Mutating a minibinder against a Naegleria GMP phosphodiesterase delta subunit domain-containing protein

Target sequence: MSSQDVLKIEKMKMASKSKILWESDWSNHTFSEINKGEIAIKIPKEILQCKQVQREIVFSCVQPLKNLSLVQLVKLNGQDIERWDFDFGFVIPNSVNSWESVIEAAKEGTIGPEILSGNVTIDTAFYDGDKLVASNRVRVYYV

Starting binder, 74 residues: NRMEEYMREVFGKEKGEVLISLAYKLLSGEIKTDEEIEEEIKEYLKEKGEPYSKRGFRIRLALVKMLREELRRQ

Predicted structure:
């Protein structure tokens, strides 16, 4: 295991207008499994028509974090097309936390699932200040 | 080519053809850099009176490169 398994993503959920669109329970995965390669996820293609998506990340952390944040890079065939930044703040050691964020759809024309599915990756990096504490890559399939 | 048809459908025939032309130019070596592609897209959008955005450019760039790769495999 990485000696720096400081922060672990336990669960993730995405919803719009109170309807759950996708959720996953990663509590039985290790950091190595998440960080070694990309994780494939299957999301209902209807998410592409949502103007806002509420995202919950449930994470655990064994040590205090002074200023937790995350950066997400949305890529289409490896090309960055969007960047999202979210701030959480202080994290109590040996805690389990719920992090809720709102993701807003861009206003420009929407590429359809025929092109997006299997070609979109989302790179997520968690930081405590400037220090990387966790990362992963997710490949999205729209079903 | 299915990718070419898709680009025409998504962006409209005229705008789709601009992106398709860029993919062929990239394949042939007539243009080589992301900056060259950006300049052609900016110029086209300006001529049509349409706004430029970095996100819109990055999406178009991704599609141009995807088409170039598909053409290379043929």
């Amino acid at each position: 295991m990485s000696s720096q398994d400081v922060l672990k993503i336990e669960k993730m959920k995405m919803a719009s207008k109170s309807k759950i669109l996708w959720e996953s329970d990663w509590s039985n995965h290790t950091f190595s499994e998440i960080n070694k390669g990309e994780i494939a996820i299957k999301i209902p293609k209807e998410i592409l028509q949502c103007k806002q998506v509420q995202r919950e990340i449930v994470f655990s952390c064994v040590q205090p974090l002074k200023n937790l944040s995350l950066v997400q890079l949305v890529k289409l065939n490896g090309q960055d097309i969007e960047r999202w930044d979210f701030d959480f703040g202080f994290v109590i050691p040996n805690s389990v936390n719920s992090w809720e964020s709102v993701i807003e759809a861009a206003k420009e024309g929407t590429i359809g699932p025929e092109i997006l599915s299997g070609n979109v990756t989302i790179d997520t990096a968690f930081y405590d200040g400037d220090k990387l504490v966790a990362s992963n890559r997710v490949r999205v399939y729209y079903v | 080519n299915r990718m070419e048809e898709y680009m025409r459908e998504v962006f409209g025939k005229e705008k789709g053809e601009v992106l398709i032309s860029l993919a062929y130019k990239l394949l042939s070596g007539e243009i080589k850099t992301d900056e060259e592609i950006e300049e052609e897209i900016k110029e086209y959008l300006k001529e049509k009176g349409e706004p430029y955005s970095k996100r819109g450019f990055r999406i178009r760039l991704a599609l141009v490169k995807m088409l170039r790769e598909e053409l290379r495999r043929q």

The site on the target comprises a largely strand stretch from Leu76 to Glu82, a loop from Ala106 to Gly112, helical Glu114 and Ile115, and nearby Asn119. It mixes acidic side chains with hydrophobic Leu76, Ile81, Ile111 and Ile115. The binder meets it mainly through helix 4, where Arg55 forms salt bridges with target Glu82 and Glu108, and through Tyr6 of helix 1.

All structures here are modelled, and every statement about binding is a prediction drawn from them, not a measurement. Each trial mutates the parent sequence, meaning the best binder so far.

Trial 1 puts tyrosine in place of Val10, lysine in place of Glu43 and phenylalanine in place of Leu63. Val10 (helix 1) grazes target Ile111, Leu63 (helix 4) grazes target Leu76, Ile111 and Ile115, and Glu43 (helix 3) has no lasting target contact. Predicted affinity rises sharply, and this becomes the parent sequence. Tyr10 hydrogen-bonds to the backbone of target Gly109 and rests on Ile111, Phe63 covers target Ile111 and Ile115, and Lys43 stays out of the interface. The larger rings probably fill space that the old side chains left open, though their contributions cannot be separated.

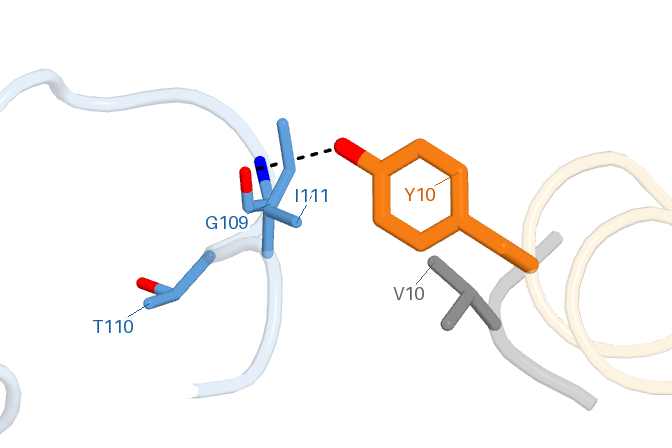
Tyrosine in place of Val10 beside target Gly109, Thr110 and Ile111, with the old side chain gray, the new one orange and target residues blue. Each close-up shows one of several predicted models, with close polar atoms joined by dashes; the text counts only contacts that most of the models share.

Trial 2 places arginine and threonine on helix 4, in place of Gly56 and Lys65 respectively. In this parent Gly56 holds no steady contact, and Lys65 only brushes target Asn77 and Gln79. The pair is predicted to strengthen binding and is kept. Arg56 forms a salt bridge with target Glu108, while Thr65 and binder Glu69 both gain hydrogen bonds to target Asn77. Charge pairing, a closer polar fit or both may be responsible.

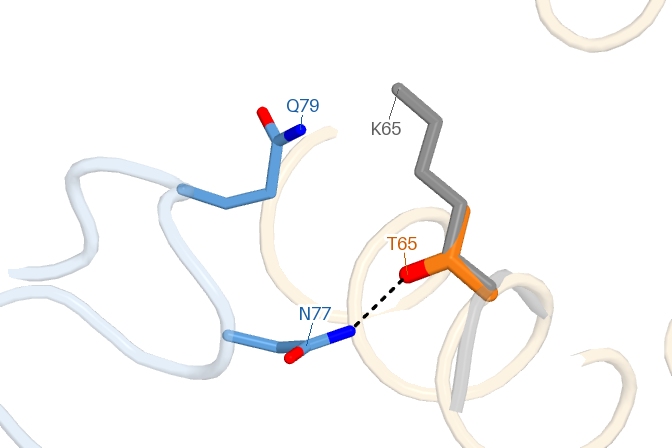
Threonine in place of Lys65, with target Asn77 and Gln79.

Trial 3 has leucine in place of Tyr10, glutamate in place of Arg56, lysine in place of Arg58 and tyrosine in place of Phe63. On the target, the old residues respectively engage Gly109 and Ile111, Glu108, Asp80, and Ile111 and Ile115. Predicted affinity falls steeply. No reliable bound arrangement emerges, so repulsion between Glu56 and target Glu108 is only a plausible contributor.

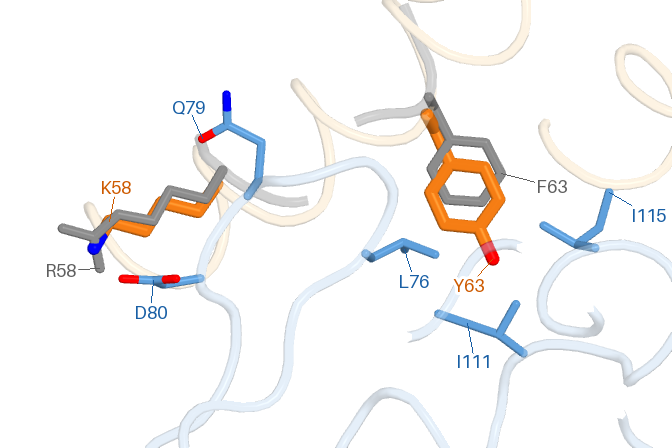
Tyrosine in place of Phe63 and lysine in place of Arg58, near target Asp80, Ile111 and Ile115.

Trial 4 introduces leucine in place of Tyr6, glycine in place of Asp34, serine in place of Ile59 and glutamate in place of Leu61. Tyr6 hydrogen-bonds to the backbone of target Gly112, Ile59 lies against target Ile81, and Leu61 meets target Gln79, which Asp34 (helix 3) skims. Binding is predicted to weaken greatly, and the binder cannot be placed with confidence. Lost hydrophobic surface and the missing tyrosine hydroxyl are possible causes.

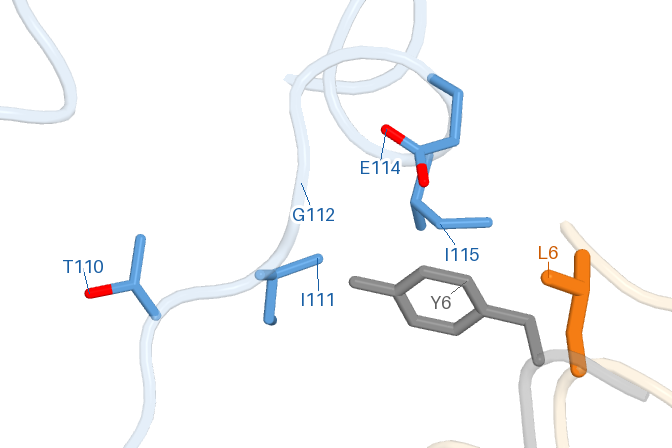
Leucine in place of Tyr6, overlaid on the parent's pose, near target Gly112, Glu114 and Ile115.

Trial 5 uses valine in place of both Tyr10 and Ile37, lysine in place of Arg56 and asparagine in place of Thr65. Ile37 (helix 3) is outside the interface; the others bond to target Gly109, Glu108 and Asn77. A large fall in predicted affinity follows. Val10 touches target Ile111 without the backbone bond, Lys56 meets target Glu108 without a salt bridge, and Asn65 bonds to target Gln79 instead. Binder Arg55 also loses its bridge to Glu108, suggesting a looser hold on the loop.

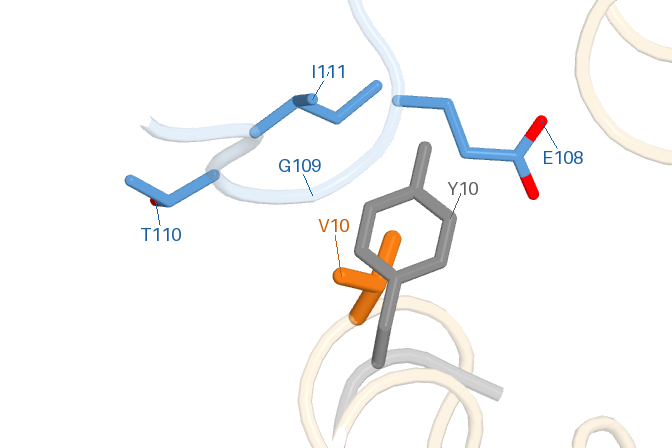
Valine in place of Tyr10, with target Glu108 through Ile111.

Trial 6 tests methionine in place of Tyr6 and histidine in place of Arg58. Tyr6 contacts target Gly112, Glu114 and Ile115, and Arg58 leans on target Asp80. Predicted affinity falls. Met6 keeps the packing but not the Gly112 hydrogen bond, and binder Met66 leaves target Ile115. A new hydrogen bond from His58 to the Asp80 backbone and a salt bridge from binder Arg2 to Glu114 apparently do not compensate.

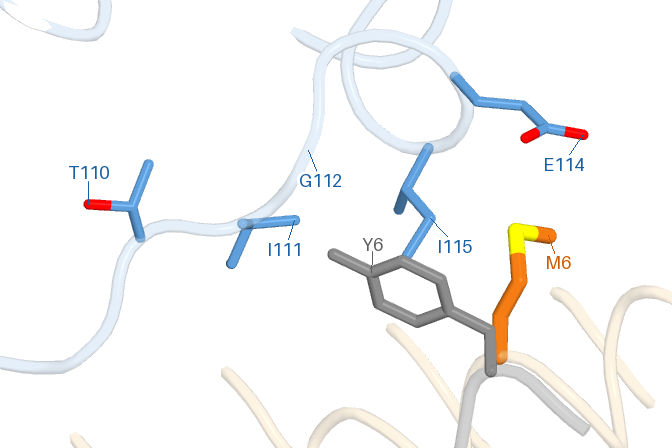
Methionine in place of Tyr6, near target Gly112, Glu114 and Ile115.

Trial 7 takes just valine in place of Tyr10 and lysine in place of Arg56, changing the partners of target Gly109, Ile111 and Glu108. These are predicted to weaken binding greatly. Neither new residue keeps a stable target contact, and the pair is damaging even without trial 5's other mutations. Lysine preserves the charge, but may lack the reach and bonding geometry of arginine.

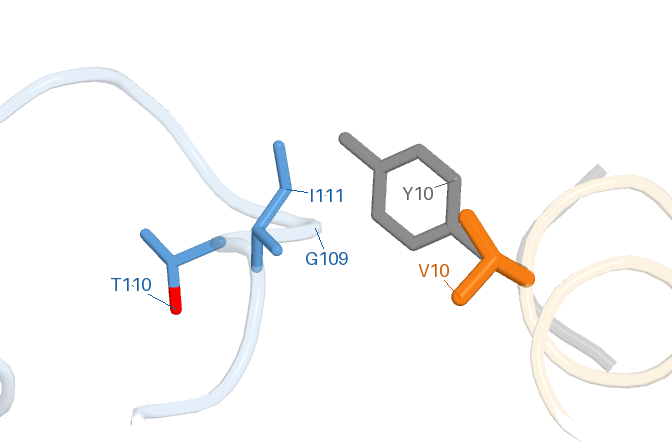
Valine in place of Tyr10, with target Gly109, Thr110 and Ile111.

Trial 8 brings leucine in place of Met3, methionine in place of Arg60, isoleucine in place of Leu61 and glutamine in place of Glu69. Met3 (helix 1) touches target Ile115; on helix 4, Leu61 meets target Gln79, Glu69 bonds to target Asn77, and Arg60 has no steady partner. Predicted affinity rises, and all four mutations enter the parent sequence. Ile61 and Gln69 preserve the old contacts, while Leu3 hardly reaches Ile115. Binder Ile59 gains target Ile111, and binder Arg55 trades a backbone hydrogen bond at target Ile81 for packing. These small shifts do not clearly explain the gain.

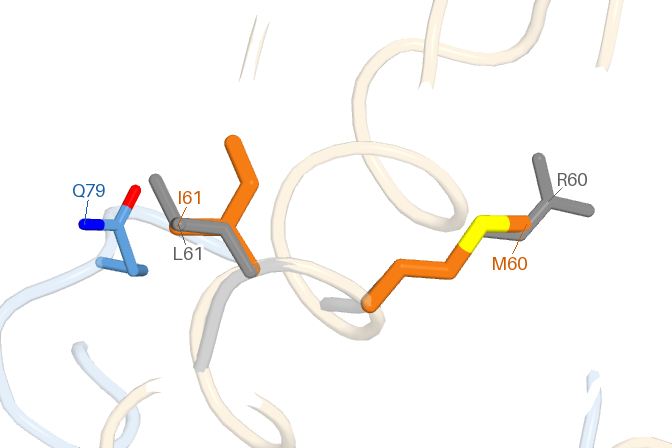
Isoleucine in place of Leu61 and methionine in place of Arg60, with target Gln79.

Trial 9 puts tryptophan in place of Leu3, asparagine in place of Tyr10, histidine in place of Arg58 and glutamine in place of Met66. Leu3 skims target Ile115, Tyr10 holds the target loop, Arg58 meets target Asp80, and Met66 sits among target Leu76, Asn77, Ile115 and Asn119. Predicted affinity drops sharply, with no trustworthy model of the complex. Polar amides at 10 and 66 may suit their hydrophobic neighbours poorly.

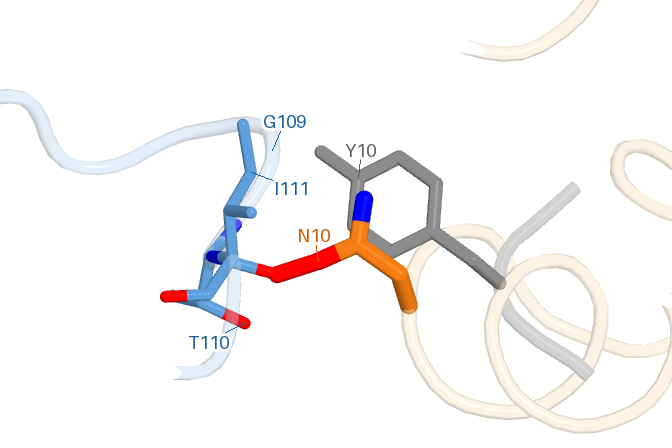
Asparagine in place of Tyr10, beside target Gly109 through Ile111.

Trial 10 has histidine in place of Tyr10, asparagine in place of Arg56 and lysine in place of Thr65, whose bonding partners are target Gly109, Glu108 and Asn77. The set is predicted to weaken binding severely. All those bonds disappear, as does the one from binder Gln69 to Asn77. His10 still lies against target Thr110 and Ile111, so ring packing seems unable to offset the lost polar links.

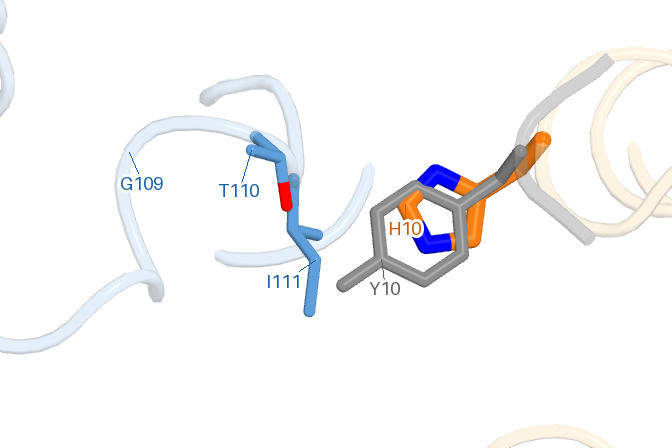
Histidine in place of Tyr10, with target Gly109, Thr110 and Ile111.

Trial 11 combines asparagine in place of Leu3, leucine in place of Tyr10 and glutamate in place of Ile61. The old residues respectively graze target Ile115, hold Gly109 and Ile111, and touch Gln79. Predicted affinity falls far below the parent's, and the binder's placement is uncertain. Leucine's side chain cannot hydrogen-bond to the loop, and Glu61 may be unwelcome near target Asp80.

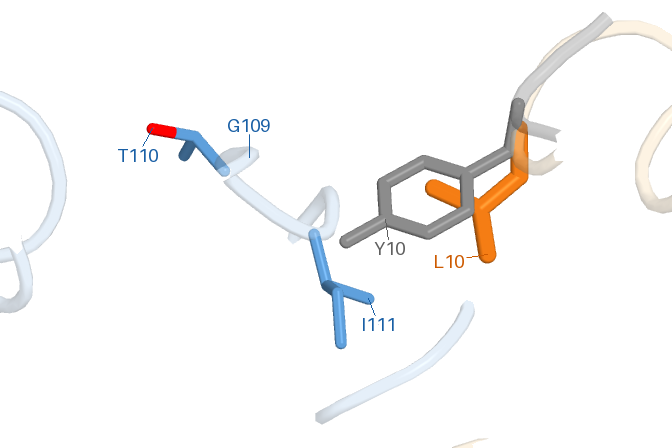
Leucine in place of Tyr10, overlaid on the parent's pose, with target Gly109 through Ile111.

Trial 12 introduces phenylalanine in place of Tyr10, arginine in place of Glu39, leucine in place of Arg58 and glutamine in place of Arg72. Tyr10 bonds to target Gly109 and Arg58 touches target Asp80; Glu39 (helix 3) and Arg72 (helix 4) lack steady target contacts. Binding is predicted to weaken greatly. Phe10 retains the loop packing without the hydrogen bond, Leu58 meets target Asp80 and Ile81, and binder Arg56 loses its salt bridge. This suggests a role for the tyrosine hydroxyl, although the other mutations could contribute.

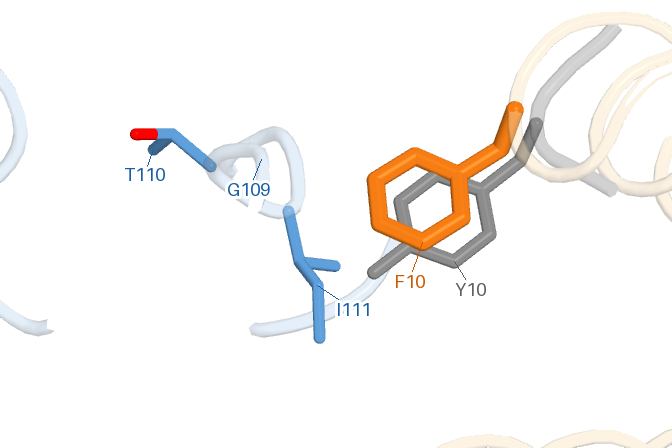
Phenylalanine in place of Tyr10, beside target Gly109 through Ile111.

Trial 13 tests tyrosine in place of Arg58 and serine in place of Thr65, the partners of target Asp80 and Asn77. Predicted affinity falls. Ser65 keeps the hydrogen bond, while Tyr58 only brushes target Gln79, Asp80 and Ile81. The cost may lie in removing positive charge beside an acidic strand, or in losing threonine's methyl group.

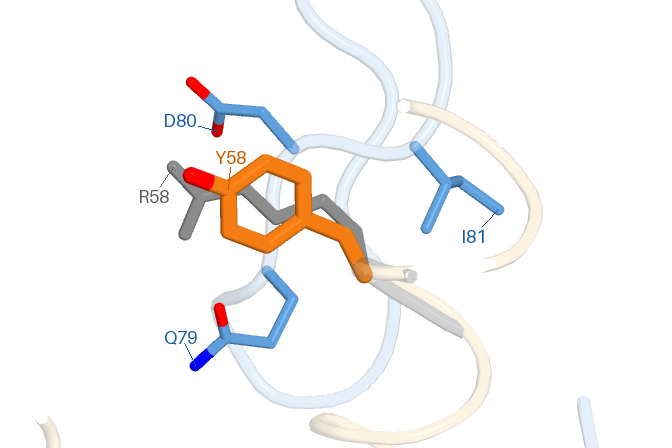
Tyrosine in place of Arg58, with target Gln79, Asp80 and Ile81.

Trial 14 puts glutamate in place of both Tyr6 and Tyr10, valine in place of Ile61 and arginine in place of Gln69. The tyrosines bond to target Gly112 and Gly109, Ile61 meets target Gln79, and Gln69 bonds to target Asn77. The mutations are predicted to weaken binding. The glycine bonds and binder Arg56's salt bridge vanish, while Val61 keeps its contact. Arg69 bonds to target Asn77 and Asn119, and binder Arg2 pairs with target Glu114, perhaps explaining why the fall is milder than in other trials replacing Tyr10.

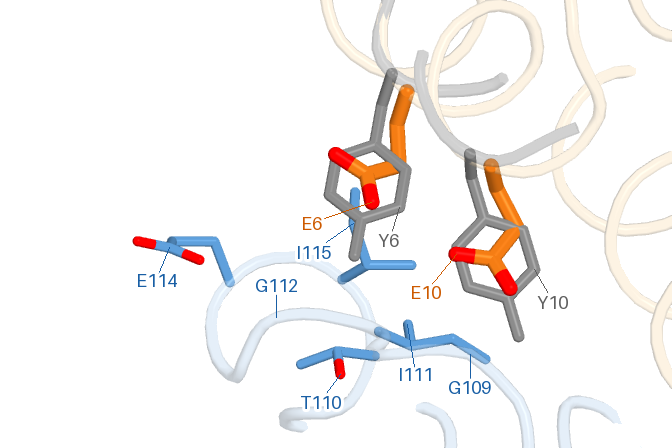
Glutamate in place of Tyr6 and Tyr10, near target Gly109, Ile111, Gly112 and Ile115.

Trial 15 has glutamine in place of Met66 and glutamate in place of Gln69. Both old residues contact target Asn77, and Met66 also reaches target Leu76, Ile115 and Asn119. Predicted affinity falls steeply, leaving no dependable pose to inspect. Earlier parents tolerate Glu69, so the likelier cause is the polar amide at 66.

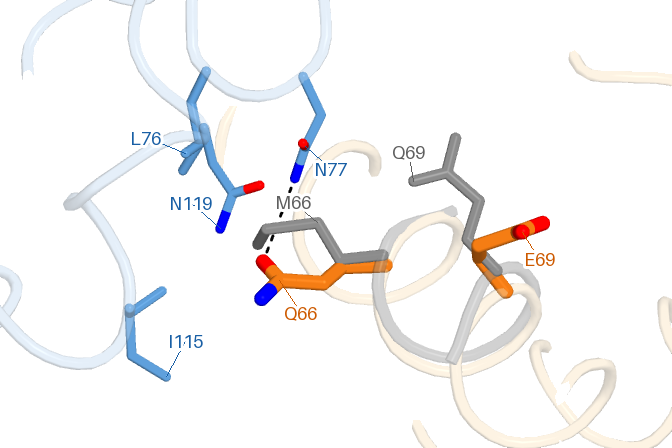
Glutamine in place of Met66 and glutamate in place of Gln69, with target Leu76, Asn77, Ile115 and Asn119.

Trial 16 uses glutamine in place of Arg56, lysine in place of Arg58, valine in place of Ala62 and proline in place of Gln69. Their respective target partners are Glu108, Asp80, Leu76 with Gln79, and Asn77. Binding is predicted to weaken greatly. Val62 keeps alanine's contacts, but Gln56 forms no salt bridge, Lys58 shifts to target Gln79 and Pro69 loses Asn77. Binder Ile59 and Ile61 also part from the target strand, possibly because proline distorts helix 4 or valine crowds it.

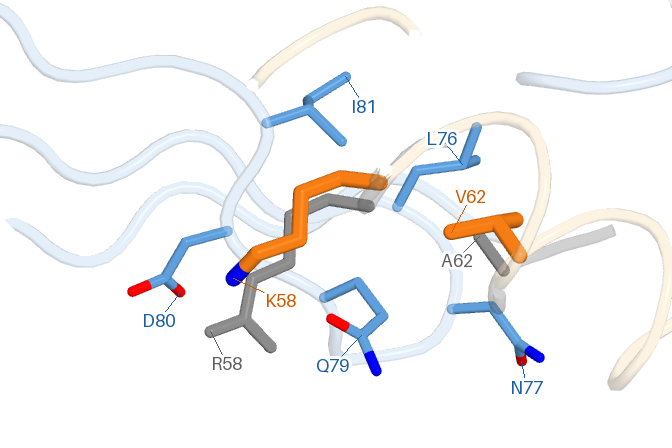
Valine in place of Ala62 and lysine in place of Arg58, near target Leu76, Gln79 and Asp80.

The best design is that of trial 8, which also carries the mutations of trials 1 and 2. Its modelled interface is confident, and its predicted affinity is far above the starting binder's.

Final sequence: NRLEEYMREYFGKEKGEVLISLAYKLLSGEIKTDEEIEEEIKKYLKEKGEPYSKRRFRIMIAFVTMLRQELRRQ

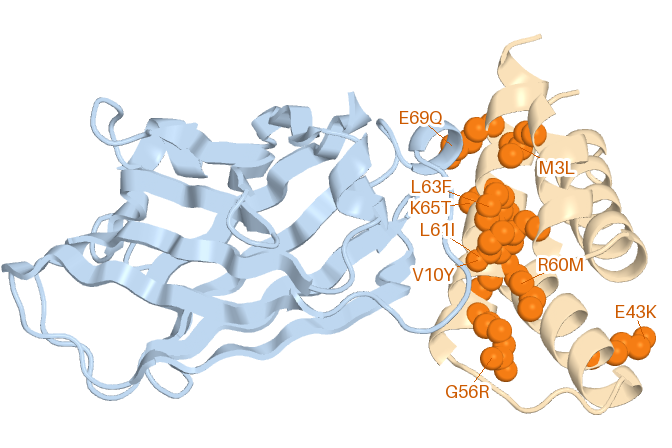
The final complex, with the target pale blue, the binder pale orange and side chains that differ from the start as orange spheres.

For this target, the predictions favor tyrosines at binder positions 6 and 10, which hydrogen-bond to the backbone of target Gly112 and Gly109 while covering Ile115 and Ile111. They favor a hydrophobic face on helix 4, with Ile59, small Ala62, Phe63 and Met66 over target Leu76, Ile81, Ile111 and Ile115, and an aliphatic residue at 61 beside target Gln79. Around that face, arginines at 55, 56 and 58 complement target Glu82, Glu108 and Asp80, while Thr65 and Gln69 offer hydrogen bonds to target Asn77.

The predictions disfavor replacing either tyrosine, exchanging Arg56 or Arg58 even for lysine, and introducing acids at 56 or 61, polar residues at 59 or 66, or proline in helix 4. Every trial changes several residues together, so each single-position preference remains an inference.